The starting design is a 123-residue nanobody directed at a RelE/ParE family toxin from a type II toxin-antitoxin system of Alphaproteobacteria.

Target sequence: MRLRYTRTALRQIEDALSYTAVRSPQGAAGMRERILAAAALVQDHPRAAQANSRPNTRRVALTPYPYVLFYRIAADEVVITRLRHAARRPLSEARRS

Starting nanobody: EVKLVESGGGLVQPGGSLRLSCAASGGLFSLFTMGWYRQTPGKQRDLVADINSDGKTNYGDSVKGRFTISRDNTKNTVYLQMNSLKPEDTAVYYCARYFDGIRVSDDDDYAYWGQGTQVTVSS

In silico complex, binder last:
Amino acid sequence: MRLRYTRTALRQIEDALSYTAVRSPQGAAGMRERILAAAALVQDHPRAAQANSRPNTRRVALTPYPYVLFYRIAADEVVITRLRHAARRPLSEARRS
Amino acid sequence: EVKLVESGGGLVQPGGSLRLSCAASGGLFSLFTMGWYRQTPGKQRDLVADINSDGKTNYGDSVKGRFTISRDNTKNTVYLQMNSLKPEDTAVYYCARYFDGIRVSDDDDYAYWGQGTQVTVSS
């Protein structure tokens, strides 16, 4: 499948790498590699990860890093939509209205 | 804030050489792909070469064997050595920084861009 990132996802990735690099430059390099590995896995196995509460959305934990990568499956592509710190509540639960 | 500054462009005769430099400010240079793109008026930006954070390189077909990309993470600088220049290489050359594994499109997905430097190959 084709792999794409939203602008929001890329901004969140840069923010997370920046935050991690302040504490550990080696940790930031490792997290970058983990993100790339997760994106490649999702591209090859789009329905392997846990389904999210929203339709056609899924999530993959970036263990050992405390982040979760979110993606959605479209017709012929996988779109990485968000990167969030694992301590945050799920997106569906965090939305109030 | 990330800022990219290109230098080294100019006028050169066919068969000549130029070396472009792009100095990056801001953090995280070593964690991202650095690339060179070129654009002629009315056309989309085309990949010339990029180099990822691990040093793996990628070249456009028309420049393979003539151009060499390299990076110096201690100076936060990416270089493009351009040899055997042809009139077809005439373009504005842009430095870019983007996350590994994305495809930078003419719609400028999330990437930082320099101001561009003109390269003109003519007798």

Residues are numbered sequentially along each chain, not by an antibody scheme. The nanobody sits on a mostly helical surface. Its CDR1 lies against target E14, S18, A28 and A29, and its CDR2 meets target R32. CDR3 places F99 in a hydrophobic patch and forms salt bridges to target E14 and R32.

All structures and effects on binding described here are computed predictions, not measurements. Each variant is made from the best design so far, called the reference, and compared with it.

## Variant 1: Y110L

Binder Y110, in CDR3, lies against target R7, L10, R11 and E14 and hydrogen-bonds to E14. Will the target be bound less tightly after Y110L?

Result: No, it is predicted to be bound more tightly, and Y110L joins the reference. Leucine keeps only the contact with target L10. A compact nonpolar side chain may fit here well enough to outweigh the lost hydrogen bond, though the contacts alone do not explain the gain.

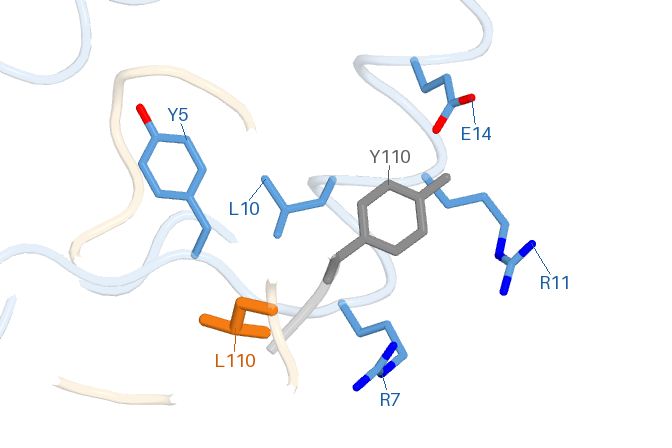
Y110L beside target Y5, R7, L10, R11 and E14, with the old side chain gray, the new one orange and target residues blue. Here and below, any dashes link polar atoms that lie close in one sampled model; the text counts only contacts that most of the models share.

## Variant 2: F32A/F99L

Binder F32, in CDR1, touches target E14 and L17, while binder F99 nestles among target Y5, L10, I13, I35 and L36. Does F32A/F99L gain or lose affinity?

Result: It loses a great deal of predicted affinity and is dropped. No reliable binding arrangement emerges. Shrinking both aromatic residues probably leaves the hydrophobic surface poorly covered, but their separate effects are unknown.

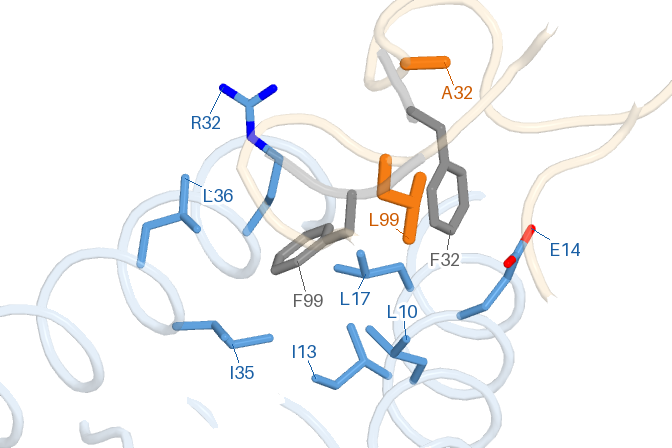
F32A/F99L with target L10, I13, E14, L17, R32, I35 and L36.

## Variant 3: R97S/I102Y

In CDR3, R97 forms a salt bridge with target E14, and I102 rests on target Y5 and L10. Is binding enhanced by R97S/I102Y?

Result: No, predicted binding is greatly diminished, and the reference stands. The nanobody cannot be placed with confidence. Serine cannot supply the charge pair and tyrosine may crowd its site, so either could be responsible.

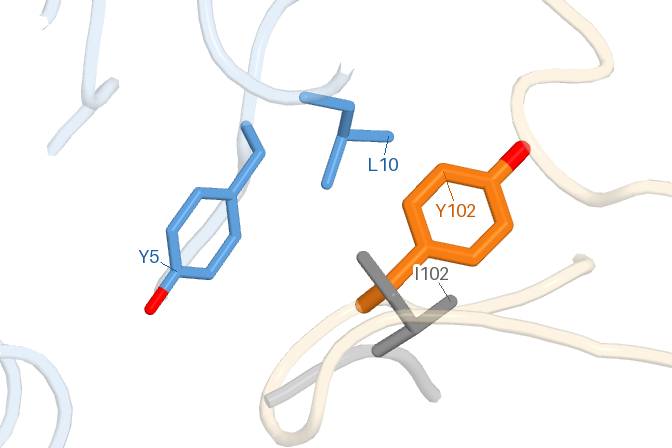
The I102Y mutation near target Y5 and L10.

## Variant 4: L28G

Binder L28, in CDR1, leans on target L17 and S18. Is L28G harmful or helpful?

Result: Harmful, according to the prediction, so leucine stays. Glycine makes no lasting contact with the target, although binder Y112 now touches and hydrogen-bonds to target E14. The loss of nonpolar contact with the helix, perhaps along with a looser loop, seems to outweigh that addition.

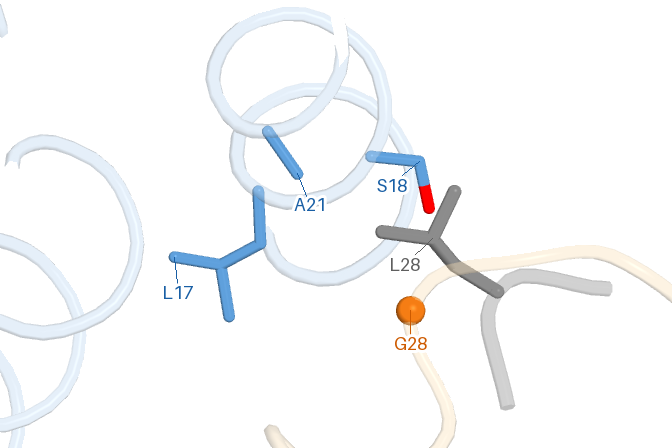
L28G beside target L17, S18 and A21.

## Variant 5: F32L/F99W

Binder F32 covers target E14 and L17, and binder F99 occupies the patch around target I13, I35 and L36. Would one expect F32L/F99W to bind less well than the reference?

Result: Yes, much weaker binding is expected, and neither mutation is kept. The modelled complex is too uncertain to show contacts. One side chain shrinks as the other grows, and this pair alone cannot say which change is costly.

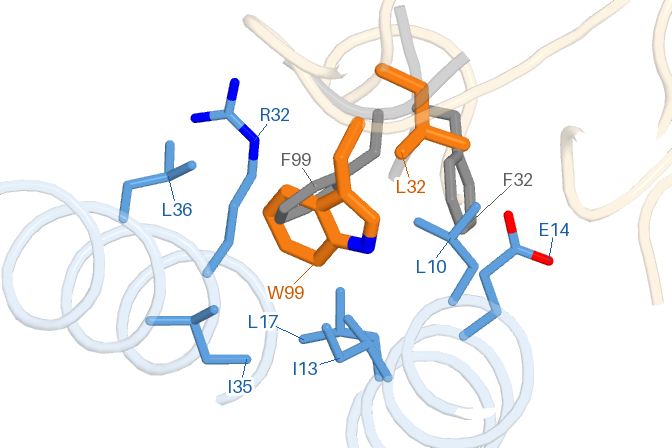
F32L/F99W with target L10, I13, E14, L17, R32, I35 and L36.

## Variant 6: D100E/G101A

In CDR3, D100 makes a salt bridge with target R32 and touches target L36, while G101 has no stable contact. Will the target be bound less tightly after D100E/G101A?

Result: Yes, far less tightly in the prediction, so the reference is unchanged. Binder E100 still touches target L36 but lacks the salt bridge, binder A101 finds no steady partner, and binder I102 loses target Y5. The loop may need glycine's backbone freedom, although G101A is not tested alone.

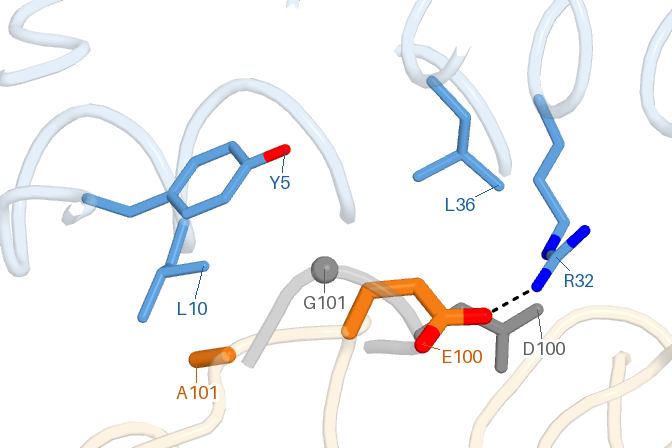
D100E/G101A near target Y5, L10, R32 and L36.

## Variant 7: I102D

Binder I102 lays its hydrocarbon side chain on target Y5 and L10. Does I102D gain or lose affinity?

Result: It loses predicted affinity heavily and is set aside. No dependable placement on the target is found. The likely reason is the cost of stripping water from a carboxylate next to largely nonpolar side chains.

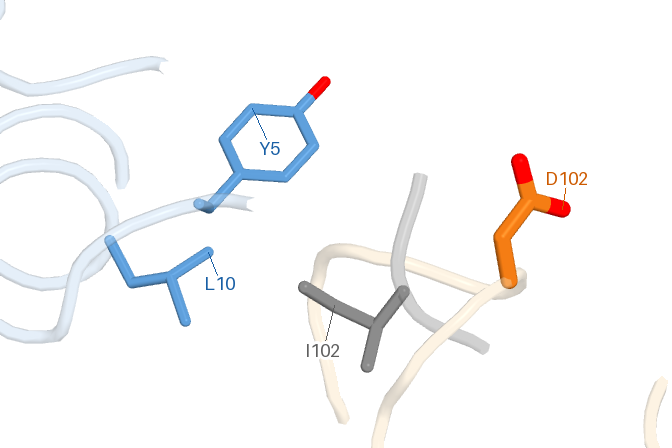
I102D beside target Y5 and L10.

## Variant 8: S53D

Binder S53, in CDR2, hydrogen-bonds to target R32. Is binding enhanced by S53D?

Result: No, computed binding is sharply diminished, and serine stays. The variant has no trustworthy bound structure. Aspartate can pair with arginine, but binder D54 and D100 already engage target R32, so another acid may bring crowding and charge repulsion.

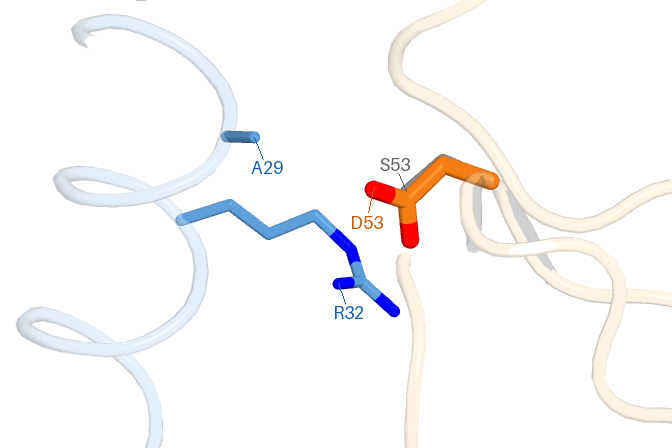
S53D, laid onto the earlier design's pose, with target A29 and R32.

## Variant 9: D100W

Binder D100 pairs its charge with target R32 and lies against target L36. Is D100W harmful or helpful?

Result: Very harmful, the prediction suggests, and it is not kept. How this variant would sit is unresolved. Tryptophan removes the negative charge and adds considerable bulk, and either could unsettle CDR3.

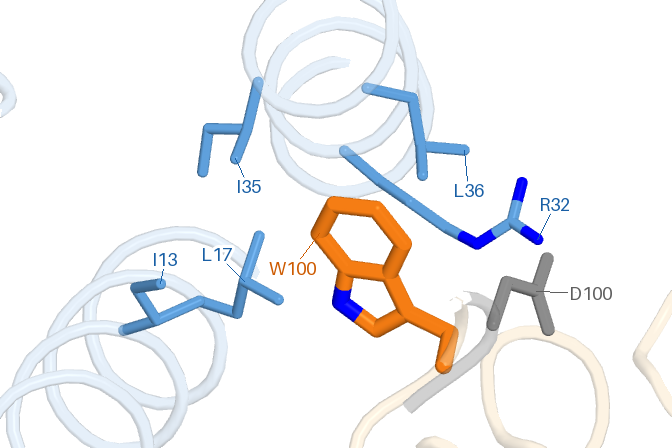
D100W with target I13, L17, R32, I35 and L36.

## Variant 10: I102V

Binder I102 contacts target Y5 and L10, and valine is similarly branched but one carbon smaller. Would one expect I102V to bind less well than the reference?

Result: No, better binding is expected, and the reference becomes Y110L/I102V. Valine touches target L10 but no longer Y5. It may let the loop settle more easily while keeping the site nonpolar, though no new contact accounts for the gain.

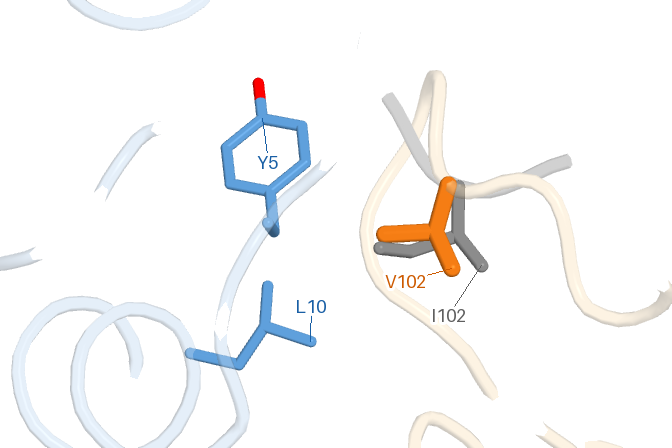
I102V next to target Y5 and L10.

## Variant 11: R97Y

Binder R97, at the base of CDR3, forms a salt bridge with target E14. Will the target be bound less tightly after R97Y?

Result: Yes, modelled binding is weaker, so arginine remains. Tyrosine only grazes target E14. Binder F99 also loses its contact with target R32, as binder D109 does with target R7, suggesting that the salt bridge helps position the wider loop.

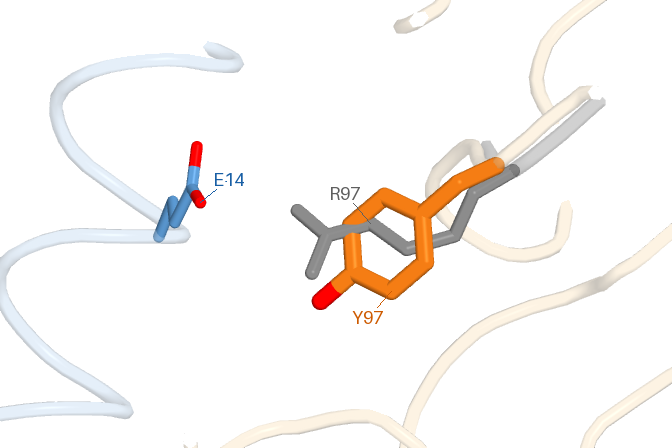
R97Y beside target E14.

## Variant 12: D54T/L110T

Binder D54, in CDR2, forms a salt bridge with target R32 but lies near the like charge of target E33. Binder L110 now touches target R7 and L10. Does D54T/L110T gain or lose affinity?

Result: It loses predicted affinity and is discarded. Binder T54 only brushes target R32 and E33, and binder T110 retains just target L10. Any relief from repulsion seems too small to offset the lost salt bridge, the reduced packing, or both.

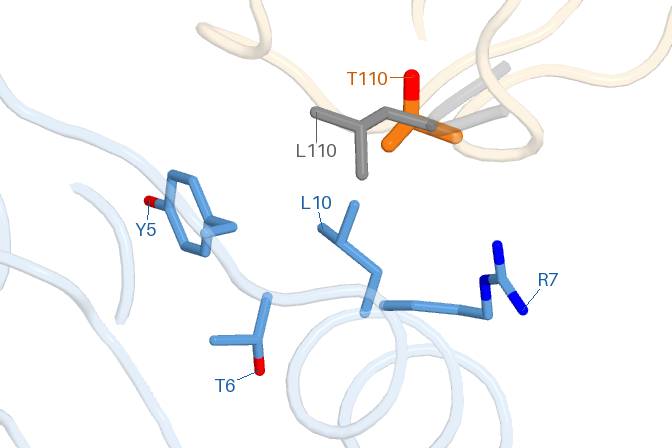
The L110T mutation with target Y5, T6, R7 and L10.

## Variant 13: L110H

Binder L110 rests against target R7 and L10. Is binding enhanced by L110H?

Result: No, it is predicted to be greatly diminished, and leucine is retained. Histidine touches only target L10. Binder Y112 gains contact with target E14, while binder F32 loses target L17. A polar ring probably suits this spot less than leucine does, though these modest shifts hardly explain so large a drop.

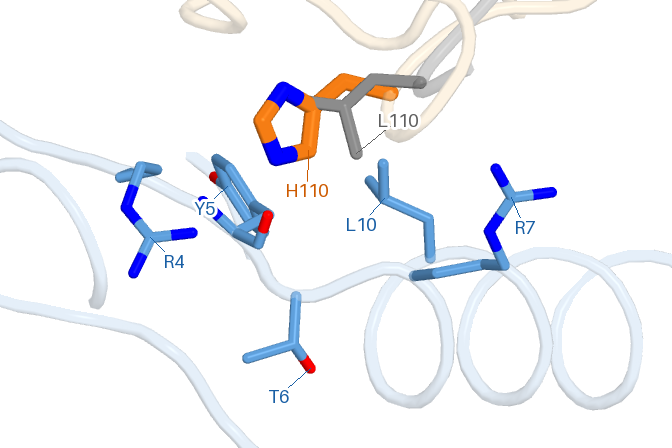
L110H with target R4, Y5, T6, R7 and L10.

## Variant 14: F99W/D100E

Binder F99 sits among target Y5, L10, I13, R32, I35 and L36. Its neighbour D100 pairs with target R32 and touches target L36. Is F99W/D100E harmful or helpful?

Result: Helpful, by the prediction, and both mutations enter the reference. Tryptophan keeps the phenylalanine's contacts, reaches target L17 and hydrogen-bonds to target Y5. Glutamate preserves the salt bridge and the contact with target L36.

The larger indole ring, with its NH donor, plausibly fills the patch better, but neither mutation is isolated. Each appeared earlier in a much poorer variant, so F32L and G101A may have caused those losses, or binder W99 and E100 may need each other.

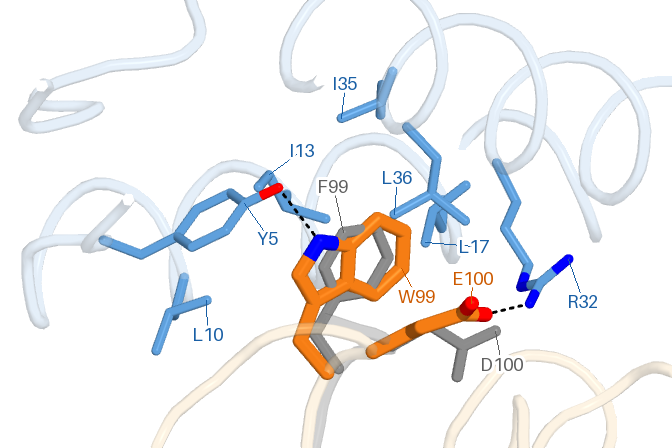
F99W/D100E among target Y5, L10, I13, L17, R32, I35 and L36.

## Variant 15: V102D/D109W

In CDR3, V102 touches target L10 and D109 lies against target R7. Would one expect V102D/D109W to bind less well than the reference?

Result: Yes, weaker binding is expected, and the reference holds. Binder D102 meets target Y5 instead of L10, and binder W109 scarcely reaches target R7, which gains a backbone hydrogen bond with binder D107. Target R2 loses both its salt bridge to binder D106 and its like-charge neighbour, binder R103. An unwelcome acid at position 102 would agree with I102D, but D109W may also contribute.

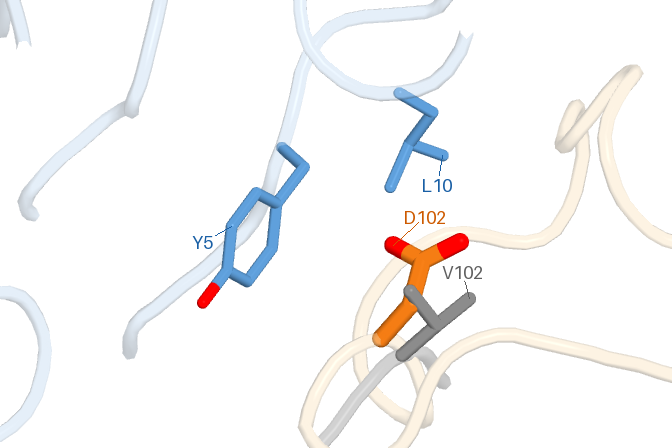
The V102D mutation near target Y5 and L10.

## Variant 16: L28A/D54G

Binder L28 spans target E14, L17 and S18, and binder D54 pairs with target R32 close to target E33. Will the target be bound less tightly after L28A/D54G?

Result: Yes, less tightly as computed, and neither mutation is adopted. Alanine reaches only target L17, glycine has no consistent contact, and binder S53 loses its hydrogen bond to target R32. Both CDR1 and CDR2 appear to loosen, in unknown proportions.

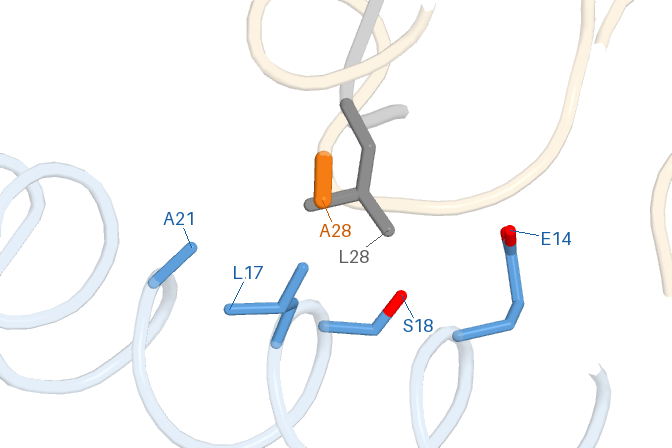
The L28A mutation with target E14, L17, S18 and A21.

## The resulting design

The best design is variant 14, which carries F99W/D100E/I102V/Y110L, all in CDR3. It is predicted to bind far better than the starting nanobody, with a confidently modelled interface.

Final sequence: EVKLVESGGGLVQPGGSLRLSCAASGGLFSLFTMGWYRQTPGKQRDLVADINSDGKTNYGDSVKGRFTISRDNTKNTVYLQMNSLKPEDTAVYYCARYWEGVRVSDDDDLAYWGQGTQVTVSS

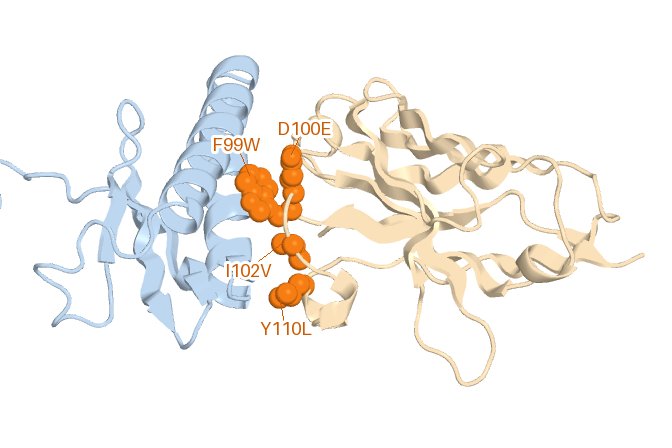
The whole final complex, with the target pale blue, the binder pale orange and the side chains of F99W/D100E/I102V/Y110L as orange spheres.

## What does this target want from a binder?

The predictions favor a large aromatic residue at binder position 99, covering target Y5, L10, I13, L17, I35 and L36. Tryptophan does best in the company of binder E100, with F32 and G101 retained. Around this core they favor aliphatic side chains: valine at 102 and leucine at 110 against target L10, and leucine at 28 against target L17 and S18.

They also favor keeping partners for the flanking charges. Target E14 pairs with binder R97, and target R32 takes a hydrogen bond with binder S53 and salt bridges with acids at binder positions 54 and 100.

In the binder, the predictions argue against aspartate at 53 or 102, a polar ring at 110, glycine at 28, and aromatic replacements for the charges at 97 and 100. Shrinking F32, removing the acid at 54 and replacing G101 also look unfavorable, although that evidence comes only from paired mutations.